Substitutions in a minibinder against a bacterial Fido domain protein

A phenylalanine on a target helix, with arginine, glutamate and lysine side chains around it, marks the site considered here. The target is a bacterial Fido domain-containing protein, and its partner is a helical minibinder of 63 residues. Every structure and every change in binding described here comes from computation, and none has been measured.

Target sequence: MIDKYNLSTRENMFLAKKRLVENIYYTAKIEGVNITFPQTKTILEGLSVSNLDMDDVQKILNLRNAWRYTLNNMEAPFHLDFVKKINEFVAYNESIDWGVLRNGNVGVSGVEYQPTIPVESEVLAEMENIMNISCVTERALTYMLWAMRKQLFWDGNKRTSIISANKILISHGKGVVTIEEKNLGEFNERLSKFYETNDYRHIINFLYDNCVFGIDYIG

Starting binder: DMEDYLERQKELDEVFALIISALRSGVDSEYLDDIFDDIYNLKDISIDEAKEIIEEAIEEANQ

Modelled complex:
């Protein structure tokens, strides 16, 4: 796998800011939030939206706050403490706790796979192995998938993993990752197989081919 | 209304391209952040004024 893009960190940050509303919208759709793009934009502009669950509005605002934290701290190293901080924003008021490794069992909907309770020393060792992947795009996508399957937190694991992968990409100028709604069905199918098998090949290639974006110059 | 929305998106894409050009010319990124926030978060800001400001910054950086 090779990197698709080569941007400065600043160029990549502007790309992420330009795409912020859609990235929040698509990430909410992955979580099954029944929201439209205009409703997402209205909430992010600070306006009220009728006919939407307050818990879903909170998820949108939590995603915005997590993205703001991430974009404002691009100079900080990618480390477990950074990921915990992303989850603190993402999962605020949604579960038993947020911003900490879970110390109890969770399930993954729709599959028989049962993630083990994370042990911090093992998490740190696995993250170090992933951070040694030389291709930054492969590193970010591998981290995202590993973190989703590991289920590090009580809640917000998909959201946290996607934003964390974007931290890796943006800080190295390699684009952004977004699972657009048109790809959601195939993503979920491949993700379920990945949860059951721990086989990265099919889902990581799908993400690489369809879900990584950069800057396209128009002449 | 949809035509107006699409035309505005084209204009915003032009501003984005100028911001990238300005970064590559050495214009201060914090200065460009302020312009970006004014345009992308505020619907009624003059896109033509933003283009002129960014173009002047590029010219100054190239002197």
């Amino acid at each position: 796998m090779i990197d698709k893009y080569n941007l400065s960190t600043r160029e990549n940050m502007f790309l992420a800011k330009k795409r912020l509303v859609e990235n929040i919208y698509y990430t909410a759709k992955i979580e099954g939030v029944n929201i439209t793009f205009p409703q997402t934009k209205t909430i992010l502009e600070g306006l009220s939206v009728s006919n939407l669950d307050m818990d879903d509005v909170q998820k949108i605002l939590n995603l915005r706050n997590a993205w703001r934290y991430t974009l404002n701290n691009m100079e900080a190293p990618f480390h477990l403490d950074f990921v915990k901080k992303i989850n603190e924003f993402v999962a605020y008021n949604e579960s038993i706790d947020w911003g900490v490794l879970r110390n109890g069992n969770v399930g993954v909907s729709g599959v028989e796979y049962q993630p083990t309770i994370p042990v911090e020393s093992e998490v740190l060792a696995e993250m170090e192995n992933i951070m040694n992947i030389s291709c930054v795009t492969e590193r970010a996508l591998t981290y995202m998938l590993w973190a989703m399957r590991k289920q590090l937190f009580w809640d917000g694991n998909k959201r946290t993993s996607i934003i964390s992968a974007n931290k890796i990409l943006i800080s190295h100028g390699k684009g952004v990752v977004t699972i657009e709604e048109k790809n959601l069905g195939e993503f979920n199918e491949r993700l379920s197989k990945f949860y059951e098998t721990n086989d990265y090949r099919h889902i990581i290639n799908f993400l690489y081919d369809n879900c990584v974006f950069g800057i396209d110059y128009i002449g | 209304d949809m035509e107006d929305y699409l035309e505005r998106q084209k204009e915003l894409d032009e501003v984005f391209a100028l911001i990238i050009s300005a970064l590559r010319s050495g214009v201060d990124s914090e200065y460009l952040d302020d312009i970006f926030d004014d345009i992308y978060n505020l619907k009624d800001i003059s896109i033509d004024e933003a283009k002129e400001i960014i173009e002047e910054a590029i010219e100054e950086a190239n002197q």

That phenylalanine is the target's F14. At the start, the binder surrounds it with F16, I19 and L23 from helix 1 and L32, D33 and F36 from helix 2. Nearby, binder D13, R24 and D33 form salt bridges with target K18, E11 and K17, respectively. Each variant is compared with the template, meaning the best design so far.

1. What happens with D13I, which trades an acidic side chain on binder helix 1 for a branched hydrocarbon? Prediction: The modelled interaction gets much weaker. D13 forms a salt bridge with target K18, whereas the variant cannot be placed on the target with any confidence. Isoleucine has no charge to offer the lysine, so the loss of that pairing is a likely cause. The template keeps D13.

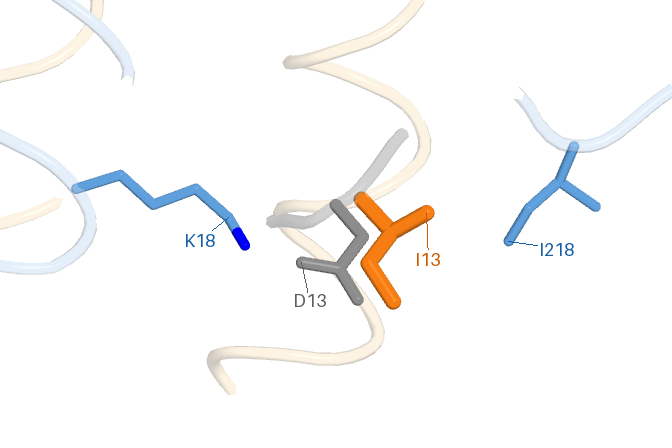
D13I laid onto the template's pose near target K18 and I218, with the old side chain in gray, the new one in orange and target residues in blue. The close-ups each come from a single predicted structure, whose polar contacts are dashed; a bond that most other predictions lack is treated as absent in the text.

2. How does the binder respond to E14P, a proline in helix 1? Prediction: The modelled interaction gets stronger. Neither the glutamate nor the proline keeps up a contact with the target. Elsewhere, binder M2 comes to rest against target Y26, and binder S29 loses its hydrogen bond to target R10. Proline often bends a helix and might reposition the start of this one, but the contacts alone do not explain the gain. E14P joins the template.

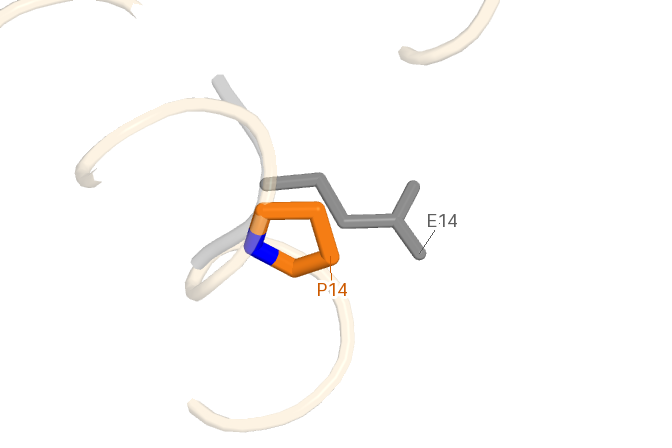
E14P on the binder, with no target residue near enough to be drawn.

3. Does I20M, which gives helix 1 a longer and more flexible nonpolar side chain, make a difference? Prediction: The strength of the modelled interaction stays about the same. I20 lies against target E11 and I215, and methionine keeps these while also reaching F14 and Y217. Meanwhile, packing is lost between binder M2 and target Y25, and between binder R24 and target E11. The gains and losses may simply cancel, and I20 stays.

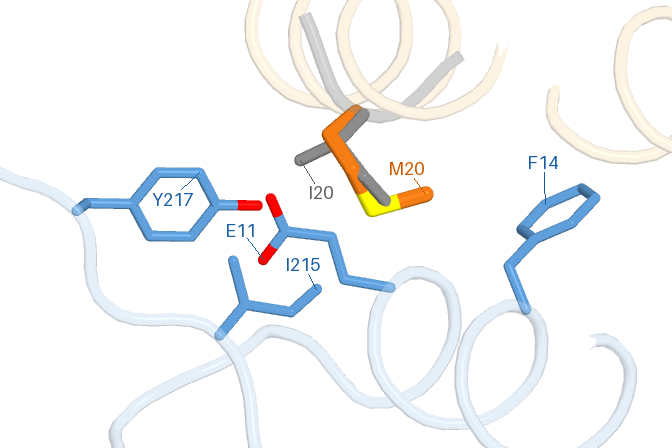
I20M with target E11, F14, I215 and Y217.

4. What follows from F36T, which replaces an aromatic ring on helix 2 with a small polar group? Prediction: A much weaker modelled interaction results. Binder F36 spans target F14, K17 and K18, while threonine touches only K18, to which it also hydrogen bonds. That bond apparently cannot make up for a broad ring lying against the target's phenylalanine and lysines. F36 is retained.

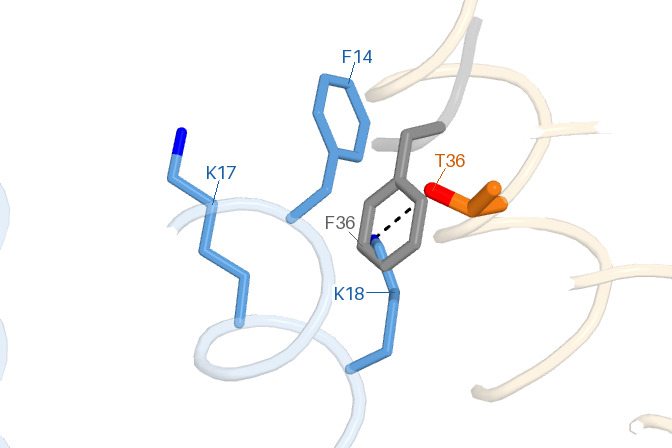
F36T beside target F14, K17 and K18.

5. And L32N, a polar amide in place of a similarly sized leucine on helix 2? Prediction: The modelled interaction weakens sharply. Both side chains only graze target F14, but the variant loses the salt bridge between binder D33 and target K17. The leucine may help hold the binder's helices in position, a job for which asparagine is poorly suited. The template is unchanged.

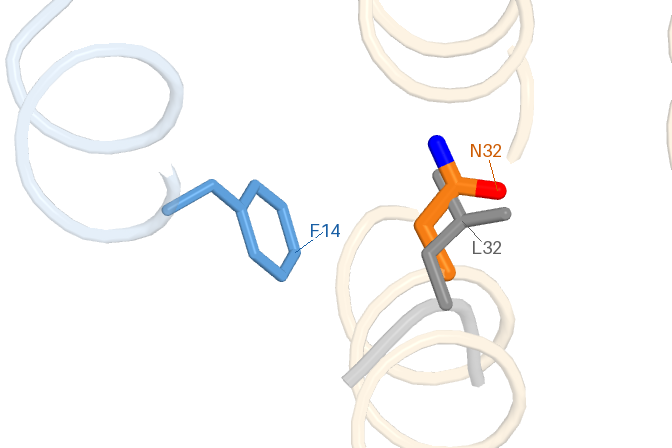
L32N next to target F14.

6. What if F16K puts a positive charge where helix 1 has a ring? Prediction: This makes the modelled interaction far weaker. Binder F16 nestles among target F14, L15, K18 and I215, and with lysine there, no reliable arrangement of the complex emerges. Burying a charge in this largely nonpolar patch, beside a target lysine, is probably costly. F16 remains.

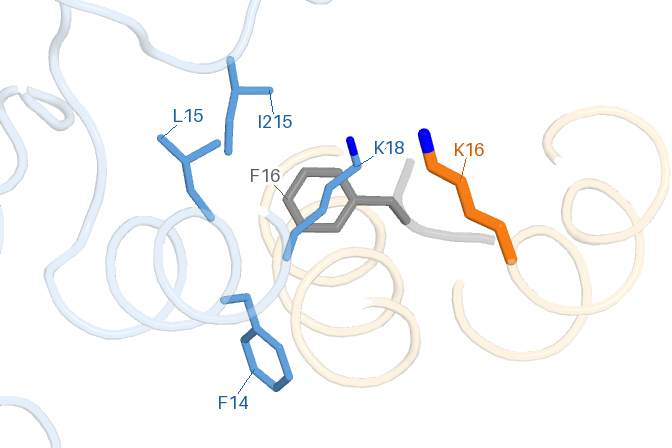
F16K laid onto the template's pose, with target F14, L15, K18 and I215.

7. Where does R24H, a shorter and mostly neutral side chain late in helix 1, leave the design? Prediction: The modelled interaction gets weaker. R24 forms a salt bridge with target E11 and leans on both E11 and Y217. Histidine still touches E11 and hydrogen bonds to it, but gives up the salt bridge and the Y217 contact. Arginine's charge and reach both seem useful, and the template keeps it.

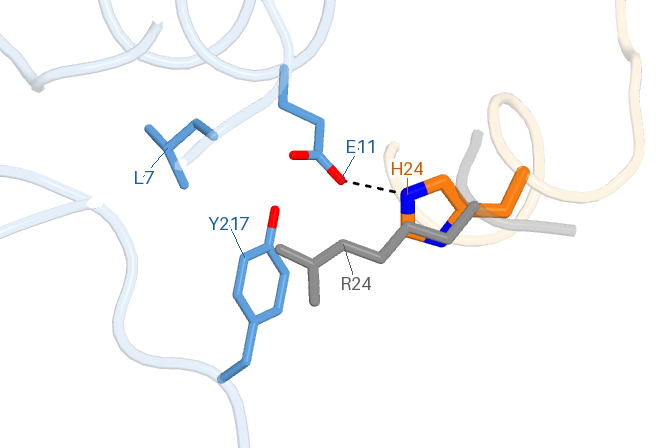
R24H with target L7, E11 and Y217.

8. What does histidine do on helix 2, in S29H? Prediction: It strengthens the modelled interaction. In the template, S29 only brushes target R10 and F14. Histidine lies against R10 and forms a hydrogen bond with it. Its ring plausibly spans a gap that serine leaves open, offering arginine both a flat surface and a nitrogen that can accept a hydrogen bond. The template now carries E14P+S29H.

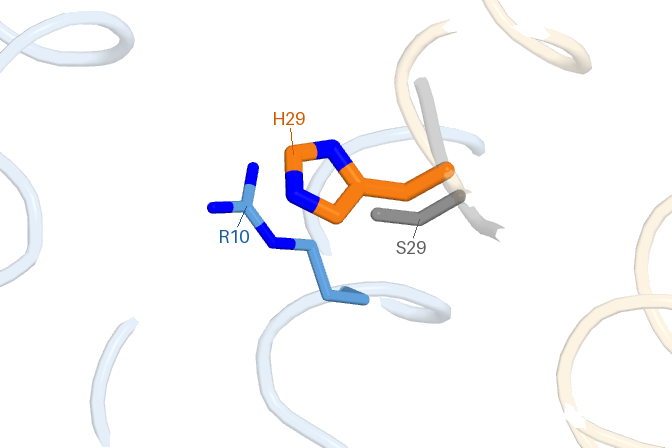
S29H beside target R10.

9. How does L32Y, a larger and aromatic side chain on helix 2, fare? Prediction: The modelled interaction becomes much weaker. L32 sits against target F14 in the current template, and so does tyrosine. Binder D33, however, leaves F14 and gains a salt bridge with target R10, while binder L42 picks up target K41 and E45. These shifts suggest that the bulkier ring pushes the binder into a less favorable fit, despite the new contacts. L32 stays.

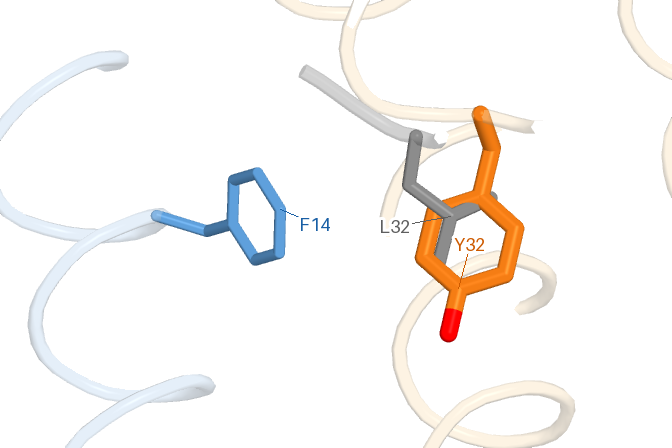
L32Y with target F14.

10. What comes of D33S, which swaps a carboxylate on helix 2 for a hydroxyl? Prediction: The modelled interaction comes out weaker. Both residues touch target F14, but the salt bridge to target K17 becomes a hydrogen bond. Binder L32 also loses contact with F14, and binder Y5 moves from target E22 to K41. A neutral hydroxyl is probably a poorer partner for the lysine than a full negative charge. D33 is kept.

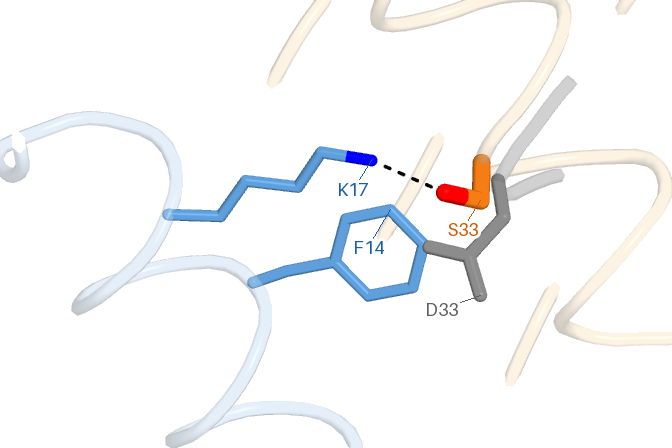
D33S near target F14 and K17.

11. What about Q9E, which turns an amide on helix 1 into an acid of nearly the same shape? Prediction: There is a large weakening of the modelled interaction. Binder Q9 hydrogen bonds to the backbone of target K18, while glutamate finds no lasting contact. If that bond goes to the backbone carbonyl, it needs a donor, which glutamine has and charged glutamate lacks. The template holds on to Q9.

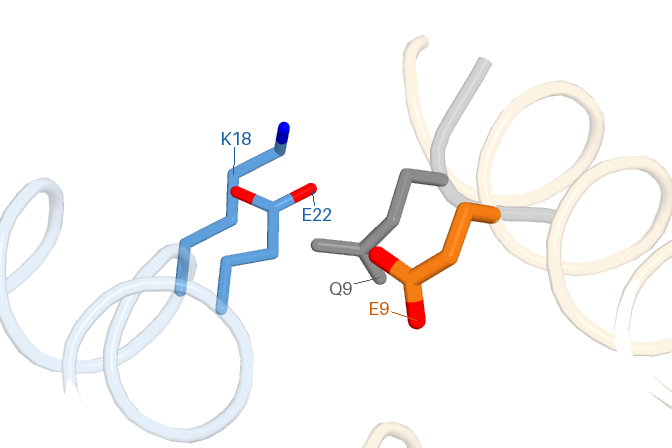
Q9E with target K18 and E22.

12. Does it matter if L23M exchanges one nonpolar side chain on helix 1 for another? Prediction: The modelled interaction gets far weaker. Methionine touches target R10, E11 and F14, just as leucine does, so the local contacts do not explain the drop. Farther away, binder Q9 loses its bond to the target K18 backbone and binder I20 parts from target I215. Leucine's branched shape may help seat the whole helix, and L23 remains.

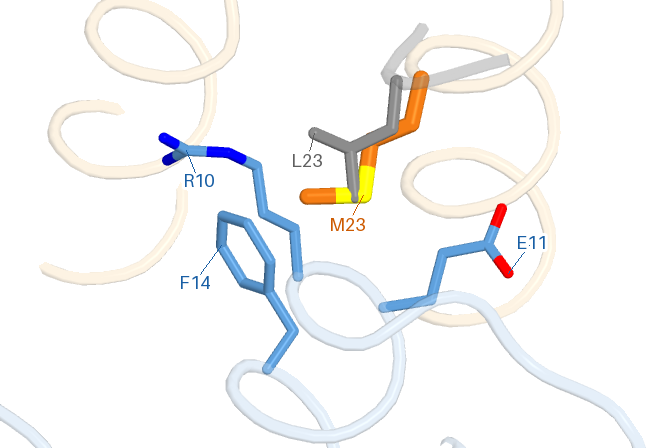
L23M among target R10, E11 and F14.

13. What is the effect of F16H, which keeps a ring at this helix 1 position but makes it smaller and polar? Prediction: The modelled interaction is greatly weakened. Histidine meets the same target residues as phenylalanine, F14, L15, K18 and I215, and binder Q9 gains a backbone hydrogen bond to K18. Taken with F16K, this suggests that the patch favors a nonpolar occupant, even over one that reaches the same neighbors. F16 stays in the template.

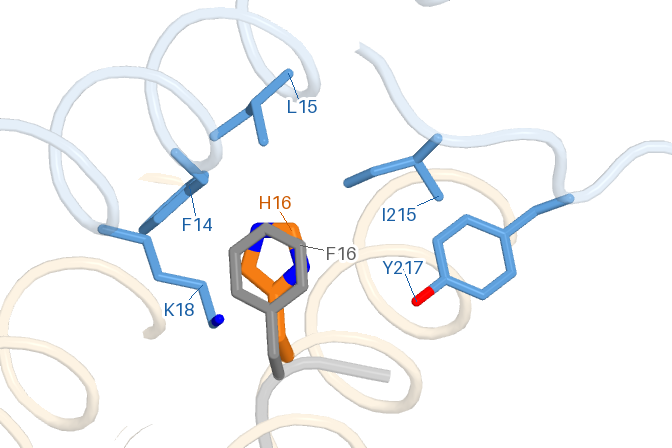
F16H with target F14, L15, K18, I215 and Y217.

14. What happens when Q9Y brings a large aromatic side chain to the early part of helix 1? Prediction: The variant has a much weaker modelled interaction. Tyrosine rests on target F37 and gives up glutamine's bond to the K18 backbone. Binder Y40 gains packing against target V21 and a hydrogen bond to its backbone, while binder D37 loses a salt bridge with target K17. Both substitutions of Q9 remove the bond to K18, which points to it as a shared cause. Q9 is retained.

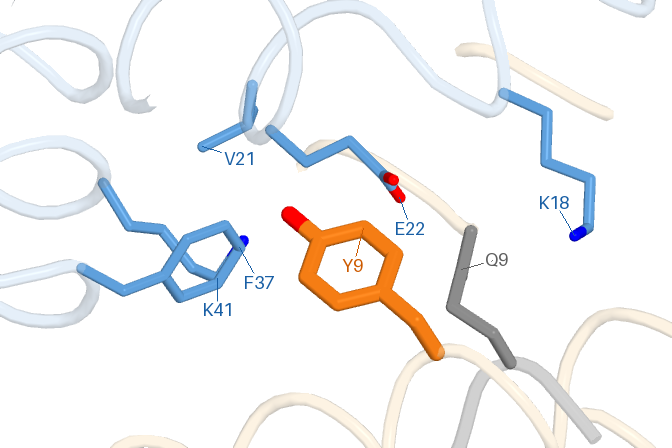
Q9Y with target K18, V21, E22, F37 and K41.

15. How does trimming the helix 2 leucine to a methyl group, L32A, play out? Prediction: The modelled interaction weakens by a wide margin. Like leucine, alanine contacts target F14. Binder R24 gains contact with target Y217, but the salt bridge from binder D37 to target K17 disappears. Since polar, larger and smaller replacements all fare badly, the position appears to need both leucine's size and its nonpolar character. The template is left as it is.

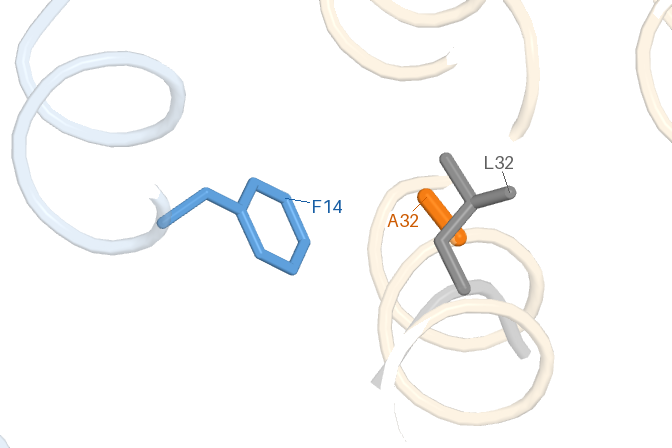
L32A beside target F14.

16. What does adding a hydroxyl to a helix 2 ring, F36Y, do? Prediction: It leaves the modelled interaction much weaker. Tyrosine keeps phenylalanine's contacts with target K17 and K18 but loses F14, and binder Y40 comes away from K18. The hydroxyl may force the ring out of position. F36T also loses target F14, so that contact is plausibly central to this residue's role. F36 stays.

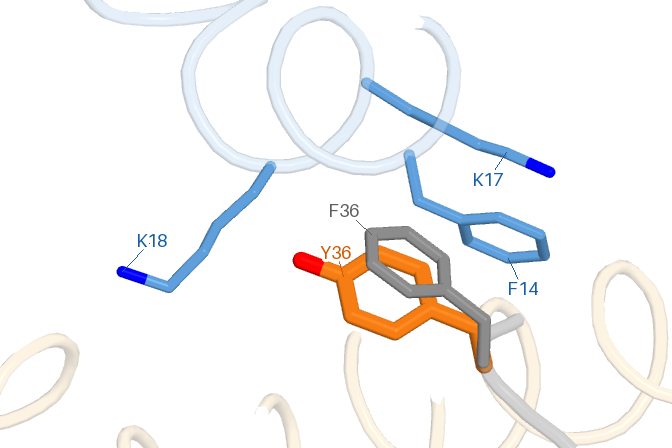
F36Y with target F14, K17 and K18.

The best design overall is E14P+S29H. Its modelled interaction is much stronger than that of the starting binder, and its interface is predicted with confidence.

Final binder: DMEDYLERQKELDPVFALIISALRSGVDHEYLDDIFDDIYNLKDISIDEAKEIIEEAIEEANQ

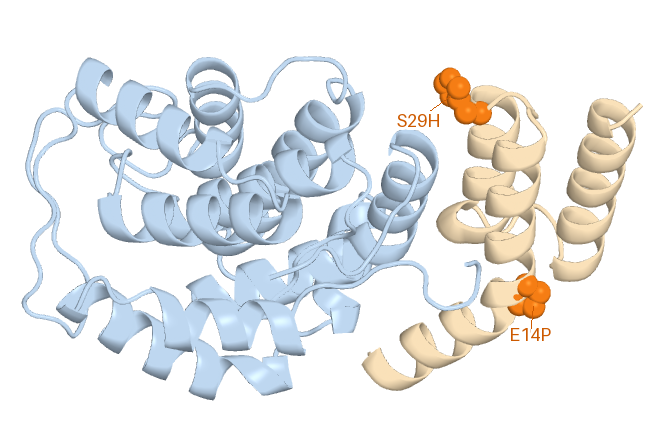
The whole final complex, with the target in pale blue, the binder in pale orange and the side chains of E14P+S29H as orange spheres.

What, then, does this target want from a binder? The predictions favor a closely fitted nonpolar surface around target F14, with phenylalanine at binder positions 16 and 36 and leucine at 23 and 32. Binder I19 also touches F14 but is untested, while position 20 accepts isoleucine or methionine about equally.

Around that center, they favor polar side chains matched to their partners: binder D13 and D33 for target K18 and K17, binder R24 for target E11, binder H29 for target R10, and binder Q9 for the backbone of target K18. Proline is preferred to glutamate at binder position 14, apparently through an indirect effect.

The predictions argue against removing the charges at binder positions 13, 24 and 33, giving up the amide at 9, adding polarity at 16, 32 or 36, and reshaping the leucines at 23 and 32. Even a substitution that looks conservative, or one that adds contacts elsewhere, can leave the modelled interaction much weaker when it alters a side chain next to target F14.